A tyrosine sits near the start of a helix, with a leucine beside it and two more tyrosines in the loop just before. This aromatic stretch belongs to our target, a class II aldolase/adducin N-terminal domain-containing protein from Flavobacterium.

The target sequence: MYNLHYHIYQLPQPDIHKKGWYSFCLFNDTSGKSALLLLDASSVEIPKGLNEGIVFSVQEDQLPNQVKESLKKYPLFYQNGHGPFVLGAAQQSDVKKLFEKIGSQINTSYIYKDYLLANFALQLIHFGIKHFVLANAL

The starting design, a helical minibinder of 76 residues: PSEEKVEKIVKEFLDLAKEKYGVEFSEDVKKKLRKIASDMKDELDDIEMYFFVNQQLSKYTDNGEYIEKVLYELVN

Modelled complex:
Amino acid sequence: MYNLHYHIYQLPQPDIHKKGWYSFCLFNDTSGKSALLLLDASSVEIPKGLNEGIVFSVQEDQLPNQVKESLKKYPLFYQNGHGPFVLGAAQQSDVKKLFEKIGSQINTSYIYKDYLLANFALQLIHFGIKHFVLANAL
Amino acid sequence: PSEEKVEKIVKEFLDLAKEKYGVEFSEDVKKKLRKIASDMKDELDDIEMYFFVNQQLSKYTDNGEYIEKVLYELVN
């Protein structure tokens, strides 16, 4: 089912990332390890070799303005030289569960679906901050 | 979370925002928040509910920076 503000894609796909959208990519790197990649809404640039995985994309207007301002402060996005972030087993399990929740909801008629999908996007962002920004600051 | 836990989460969030950062919300906003959080309670676990409360309150204030701080204090 098509959603105007949220998309989920299986890789490979052409044009997986569009300006005006944040994208979250769960994929296997060239060594076979799970990795998480965050793509910023300001650029269409993506890394080469995204050939197997899942992409969740969120139109930027679905996130609160202060969240978008906070995202500029954190070294999370590929377009700013950060990631992909290799996931340990527990991290992979946690991220996979979020992508599974997104997939189960994106095609429903639940009246609060958009709020739920935005919540899952915020959790992916928080996951990235907690594990790849704040953990390194200590 | 149960109805009681939802009320506790909402109260904790609102109290900390007011007491520590001086950020308050109208009774209309609080009523809307409690309604939608209750409607969502079976779709979210406790941590997800904290993120949801942040999401909703951030729509009604220019002080979202402080609302984000409240979120991290309550979930970390």
């Amino acid at each position: 089912m098509y959603n105007l503000h949220y998309h989920i894609y299986q890789l490979p796909q052409p044009d997986i990332h569009k300006k005006g959208w944040y994208s979250f990519c769960l994929f296997n790197d060239t060594s076979g390890k799970s990795a998480l990649l965050l793509l910023d809404a300001s650029s269409v640039e993506i890394p080469k070799g995204l050939n197997e995985g899942i992409v969740f994309s969120v139109q930027e207007d679905q996130l609160p303005n202060q969240v978008k301002e906070s995202l500029k402060k954190y070294p999370l996005f590929y377009q700013n030289g950060h990631g992909p972030f290799v996931l340990g087993a527990a991290q992979q399990s946690d991220v996979k569960k979020l992508f599974e929740k997104i997939g189960s909801q994106i095609n429903t008629s639940y009246i609060y679906k958009d709020y739920l999908l935005a919540n899952f996007a915020l959790q992916l962002i928080h996951f990235g901050i907690k594990h790849f920004v704040l953990a390194n600051a200590l | 979370p149960s109805e009681e836990k939802v009320e506790k989460i909402v109260k904790e969030f609102l109290d900390l925002a007011k007491e520590k950062y001086g950020v308050e919300f109208s009774e209309d906003v609080k009523k809307k928040l409690r309604k939608i959080a209750s409607d969502m309670k079976d779709e979210l676990d406790d941590i997800e509910m904290y993120f949801f409360v942040n999401q909703q309150l951030s729509k009604y204030t220019d002080n979202g920076e402080y609302i984000e701080k409240v979120l991290y204090e309550l979930v970390n």

Every structure and binding verdict here comes from a model, not a measurement. Each candidate is made from the best design so far, the parent sequence, and compared with it. Edits always refer to the binder.

## Positions 36 and 40

What do Ile36Val and Met40Asp do in the binder's second helix? The starting design has no reliable placement on the target, so neither original residue has known partners.

The candidate is a poorer predicted binder and is dropped. Both edits remove hydrophobic surface, but its placement is also too uncertain to explain the result.

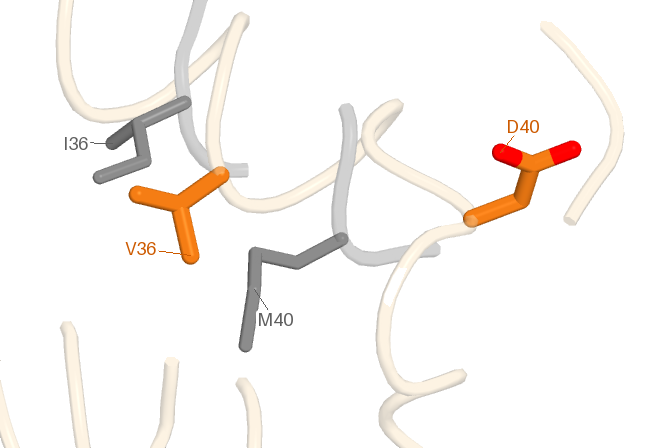
Ile36Val and Met40Asp, with the old binder overlaid on the new pose, old side chains gray and new ones orange; target residues, blue in the close-ups, are too distant to appear here. These views use one predicted model apiece and draw its polar contacts as dashes; the discussion ignores those that don't recur across predictions.

## Positions 43 and 58

Would two leucines help? Glu43Leu and Ser58Leu replace polar residues in the second and third helices, again without known contacts.

This version is predicted to bind more weakly. The extra hydrophobic surface brings no convincing pose.

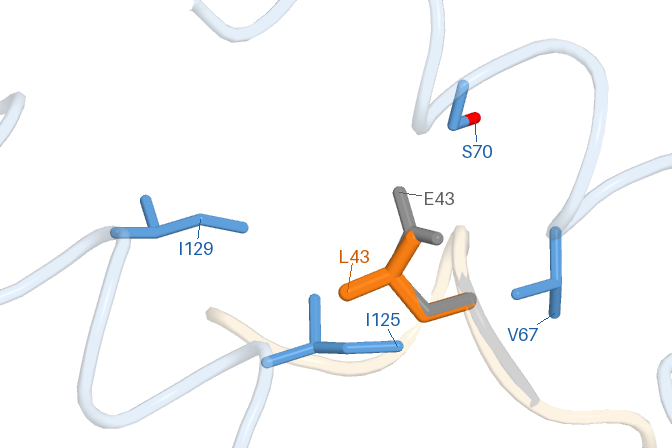
Glu43Leu, with the old binder overlaid, near the target's Val67, Ser70, Ile125 and Ile129.

## Positions 51 and 68

How about Phe51Met with Glu68Leu? The third helix gives up a ring and the fourth a charge, neither with established partners.

The predicted effect is negative. The binding mode remains unresolved, so the cause is unclear.

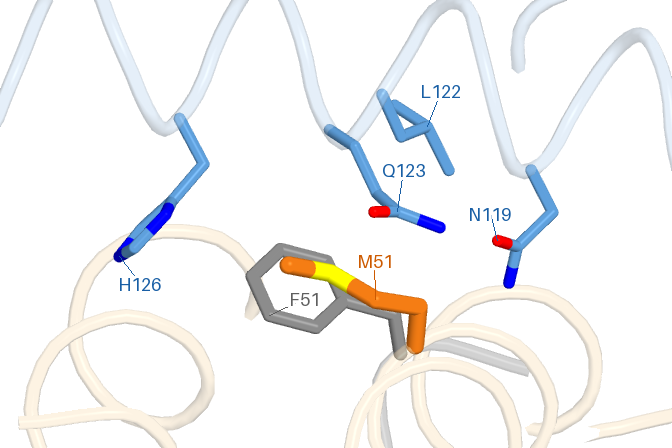
Phe51Met beside the target's Asn119, Leu122, Gln123 and His126.

## Positions 39 and 44

What if Asp39Glu lengthens an acid in the second helix while Leu44Arg puts a charge in the following loop? Neither old residue can yet be assigned a contact.

By the model, this candidate is less likely to bind. It too lacks a trustworthy interface to interpret.

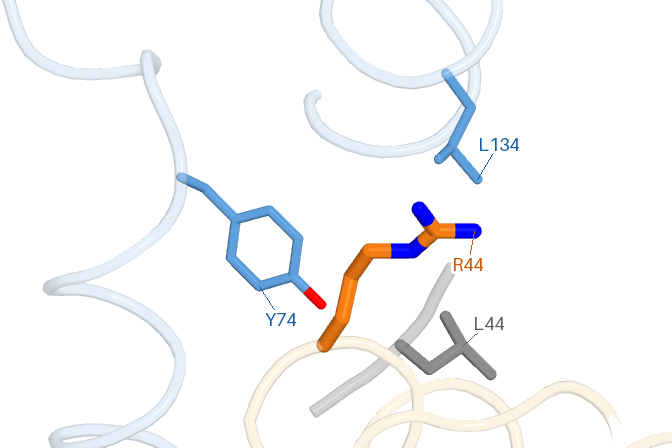
Leu44Arg, with the old binder overlaid, near the target's Tyr74 and Leu134.

## Positions 39 and 51

Do small polar side chains suit these helix positions? Asp39Ser and Phe51Asn replace an acid and a ring whose partners are still unknown.

The result is a poorer predicted binder, with no settled pose to say why.

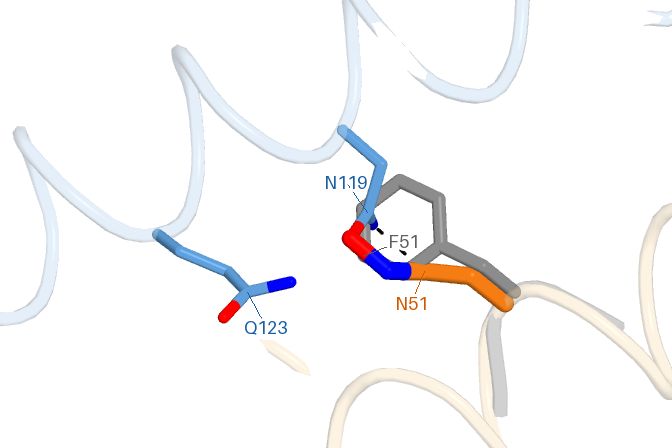
Phe51Asn, with the old binder overlaid, near the target's Asn119 and Gln123.

## Positions 45 and 68

Does less negative charge help? Asp45Asn neutralizes a loop residue and Glu68Arg reverses a charge in the fourth helix, both without known contacts.

Predicted binding weakens, and the placement stays doubtful. The starting design remains the parent sequence.

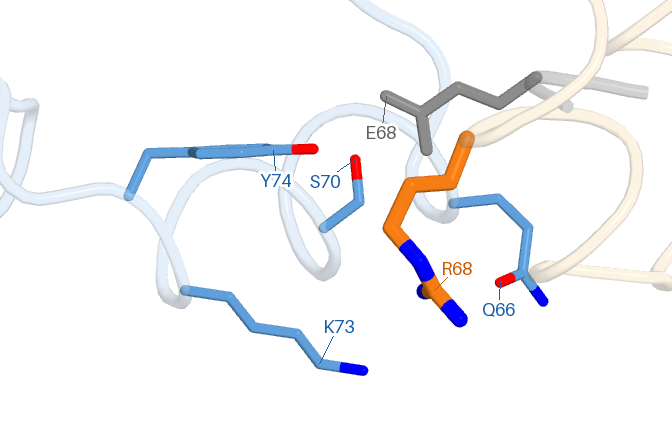
Glu68Arg near the target's Gln66, Ser70, Lys73 and Tyr74.

## Position 48

Can one methylene group matter? Glu48Asp shortens an acid in the third helix that has no defined partner so far.

The candidate is predicted to bind more tightly and becomes the parent sequence. It also has a credible pose: Asp48 forms a salt bridge with the target's Lys101, a hydrogen bond to Gln123 and a backbone hydrogen bond to Asn119. This lone edit earns the credit, perhaps because the shorter, less flexible side chain holds its charge at the right distance from that polar cluster.

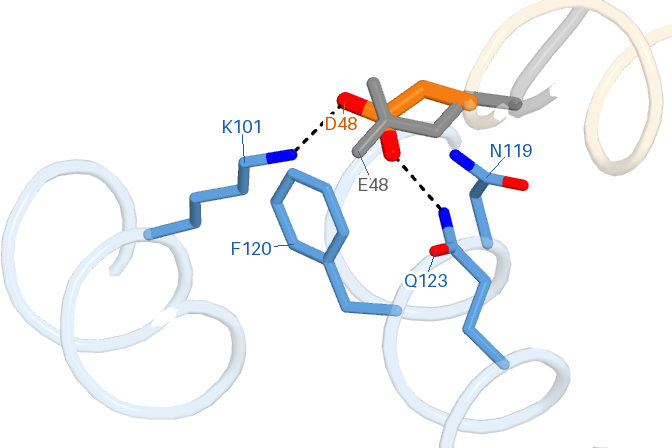
Glu48Asp among the target's Lys101, Asn119, Phe120 and Gln123.

## Positions 40 and 55

Is there room for rings, as in Met40Tyr and Gln55Phe? Met40 nestles against the target's Tyr112, Tyr115 and Leu116, while Gln55 rests on Leu122.

The predicted effect is negative, and the pair is discarded. The pose becomes unreliable again. Rigid rings may fit poorly where flexible chains sat, though either edit could be responsible.

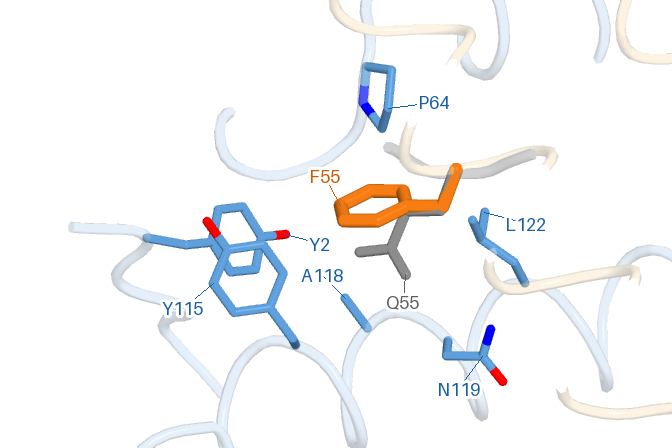
Gln55Phe near the target's Pro64, Tyr115, Ala118, Asn119 and Leu122.

## Positions 43 and 55

What about two positive charges, Glu43Lys and Gln55Arg? Glu43 lies against the target's Tyr110 and Leu116, and Gln55 against Leu122.

This is a far poorer predicted binder, with no dependable pose. Both edits of Gln55 have now accompanied a setback, hinting that its spot tolerates larger side chains badly.

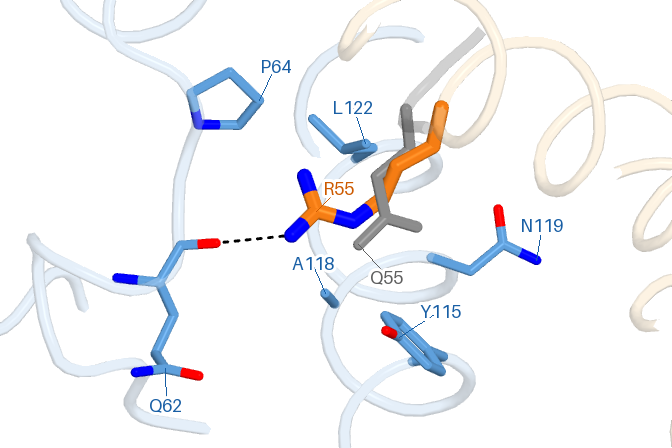
Gln55Arg near the target's Pro64, Tyr115, Ala118, Asn119 and Leu122.

## Positions 43 and 62

Does acid length matter in Glu43Asp and Asp62Glu? Glu43 contacts the target's Tyr110 and Leu116, and Asp62, in a loop, only grazes Gln66.

Predicted binding is essentially unchanged, so the parent sequence stays. Asp43 hydrogen-bonds to Tyr110 but leaves Leu116, and Glu62 finds no lasting partner. The binder's Gln55 and Lys59 gain hydrogen bonds to the target's Tyr115, while Ser58 loses Pro64 and Thr61 loses Gln66. The gains and losses may simply cancel.

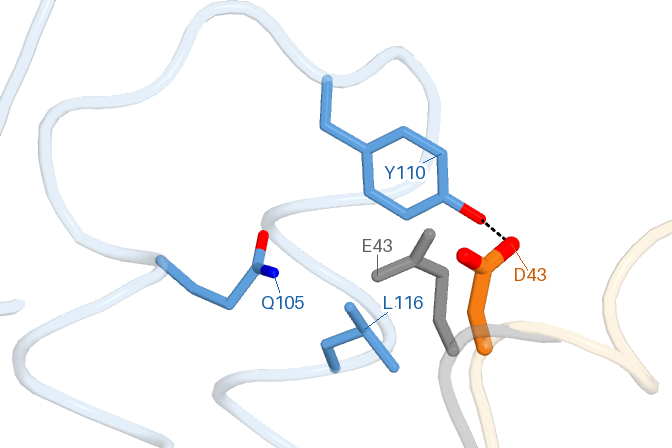
Glu43Asp beside the target's Gln105, Tyr110 and Leu116.

## Positions 51 and 64

How do Phe51Leu and Gly64Lys fare? Phe51 presses against the target's Leu122, Gln123 and His126, whereas Gly64, in the fourth helix, just brushes Gln66.

The candidate is much less likely to bind, by the model, and its placement is uncertain. Leucine may cover too little of the ring's patch, but replacing glycine could also disturb the backbone.

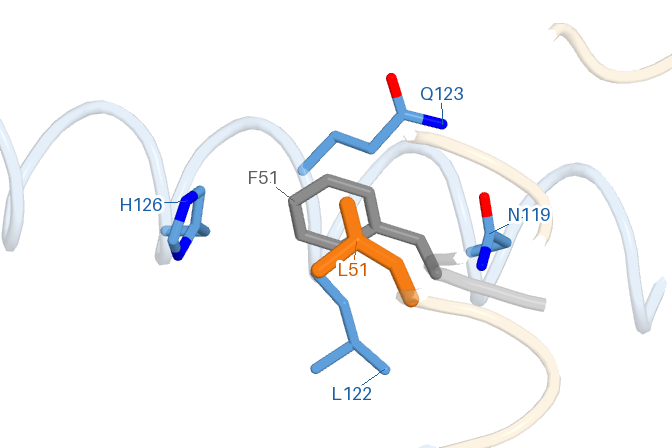
Phe51Leu facing the target's Asn119, Leu122, Gln123 and His126.

## Positions 43 and 51

Can polar and hydrophobic character trade places? Glu43Leu changes the residue against the target's Tyr110 and Leu116, and Phe51Gln the one against Leu122, Gln123 and His126.

The predicted effect is strongly negative, and no clear pose survives. Every candidate lacking Phe51 has fallen behind, which suggests the ring matters, although it is never edited alone.

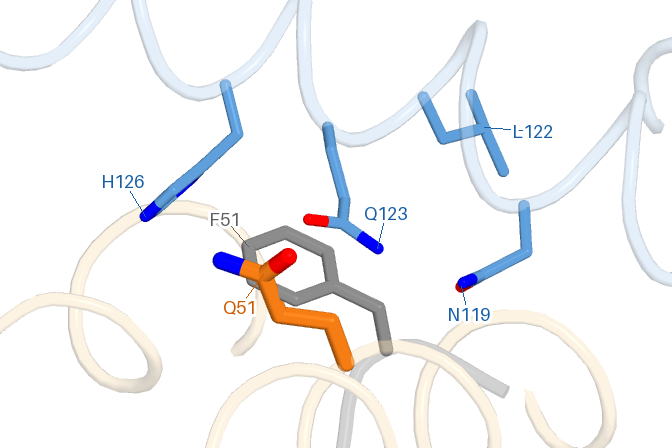
Phe51Gln facing the target's Asn119, Leu122, Gln123 and His126.

## Positions 43 and 56

What happens when Glu43Lys is paired with Gln56Phe? Glu43 leans on the target's Tyr110 and Leu116, and Gln56, in the third helix, hardly reaches Tyr115.

This is a far better predicted binder, and both edits carry forward. Lys43 keeps the same partners, probably through its hydrocarbon stem, and Phe56 settles against Tyr115. The binder's Lys59 gains a hydrogen bond to that tyrosine, while Thr61 loses its backbone bond to Gln66.

Added aromatic contact is a plausible reason, though the edits are not separated. Since lysine is acceptable here, Gln55Arg becomes the likelier cause of the earlier setback.

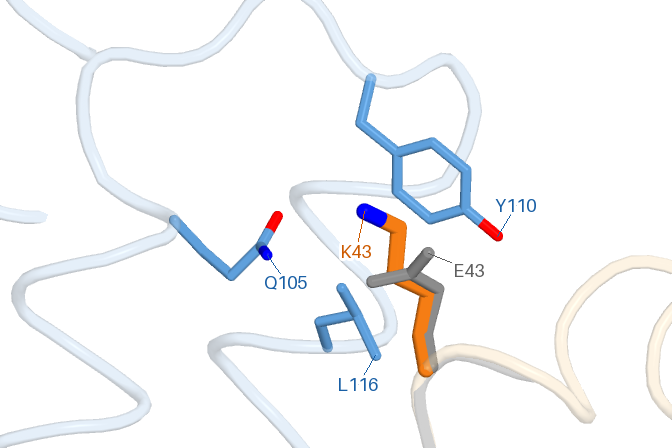
Glu43Lys beside the target's Gln105, Tyr110 and Leu116.

## Positions 39 and 58

What do the modest edits Asp39Glu and Ser58Val bring? Asp39 lies against the target's Tyr112 and hydrogen-bonds to it, while Ser58 only skims Pro64.

The candidate is predicted to bind more tightly and takes over as the parent sequence. Glu39 preserves both interactions, and Val58 makes fuller contact with Pro64. A hydrophobic side chain should suit proline's ring, though glutamate's better helix propensity may also contribute.

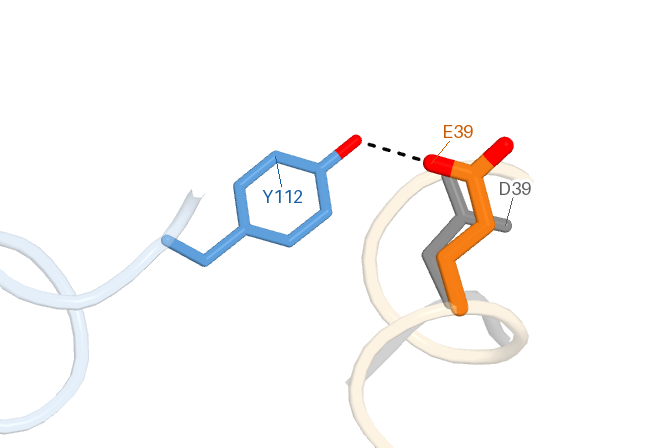
Asp39Glu beside the target's Tyr112.

## Positions 54 and 63

Do Asn54Phe and Asn63Lys make a difference? Neither asparagine, one in the third helix and one in the following loop, touches the target consistently.

The predicted effect is positive, and both edits are kept. Phe54 reaches the target's Val67 and Leu122, while Lys63 still has no stable partner. The binder's Val58 and Glu65 gain contacts with Gln66, and Asn76 loses a hydrogen bond to Lys130. Covering two hydrophobic residues with a ring seems the likeliest benefit, though an indirect effect of Lys63 is possible.

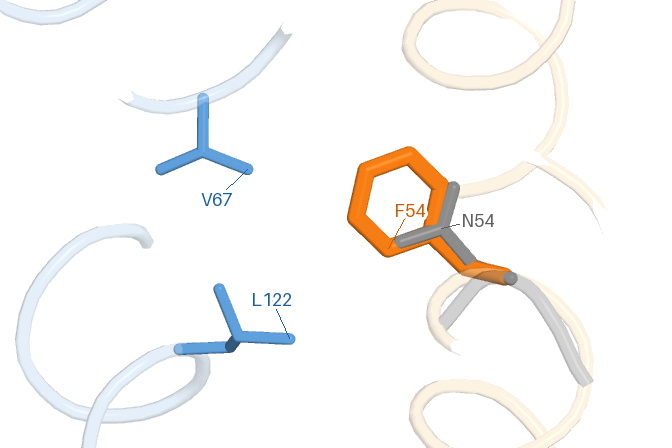
Asn54Phe against the target's Val67 and Leu122.

## Positions 48 and 51

Can the ring move along the helix, through Asp48Phe and Phe51Asn? Asp48 bonds to the target's Lys101, Asn119 and Gln123, and Phe51 covers Leu122, Gln123 and His126.

This candidate is predicted to bind much more weakly and is set aside. Phe48 rests on Gln123 without the salt bridge or hydrogen bonds, and Asn51 makes only glancing contacts. Elsewhere, new contacts with the target's Tyr110 and Ala118 come with losses at Tyr115, Leu122 and His126. The edits probably mismatch both patches, offering a ring to a charge and a small amide to a largely nonpolar surface.

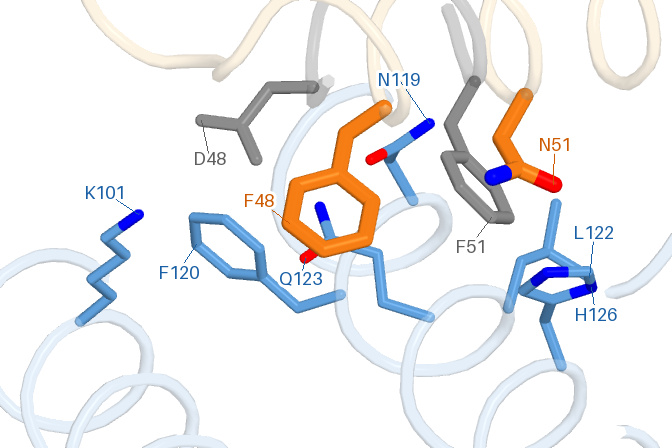
Asp48Phe and Phe51Asn near the target's Lys101, Asn119, Phe120, Leu122, Gln123 and His126.

## What this target wants

The best design carries Asp39Glu, Glu43Lys, Glu48Asp, Asn54Phe, Gln56Phe, Ser58Val and Asn63Lys. It is a far better predicted binder than the start, with a confidently modeled interface.

Its sequence: PSEEKVEKIVKEFLDLAKEKYGVEFSEDVKKKLRKIASEMKDKLDDIDMYFFVFQFLVKYTDKGEYIEKVLYELVN

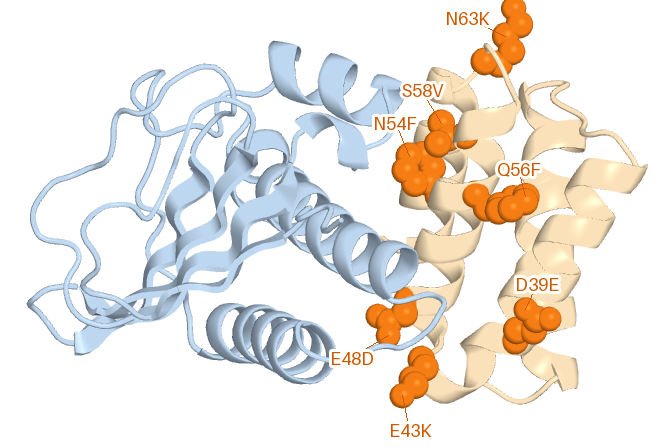
The final complex, with the target pale blue, the binder pale orange and side chains that differ from the start as orange spheres.

The predictions favor a short acid at binder position 48, which joins Asp45 in pairing with the target's Lys101. Along the third helix they favor phenylalanines at 51 and 54 around the target's Leu122, a valine at 58 against Pro64, and a glutamine at 55 that hydrogen-bonds to the backbone of Tyr115. The binder's Phe52 also lies against that tyrosine. Phe56 arrives with the large gain but is not among the final contacts, so its role is less certain.

The target's Tyr110, Tyr112, Tyr115 and Leu116 appear to suit side chains with hydrocarbon length, supplied by the binder's Ile36, Glu39, Met40, Lys43 and Leu44. At the other end, Glu68 hydrogen-bonds to the target's Gln66 and Ser70, and Tyr72, Val75 and Asn76 gather around His126.

The predictions discourage giving up the acid at 48, replacing the ring at 51, swapping out Met40 or enlarging Gln55, though each warning rests on paired edits.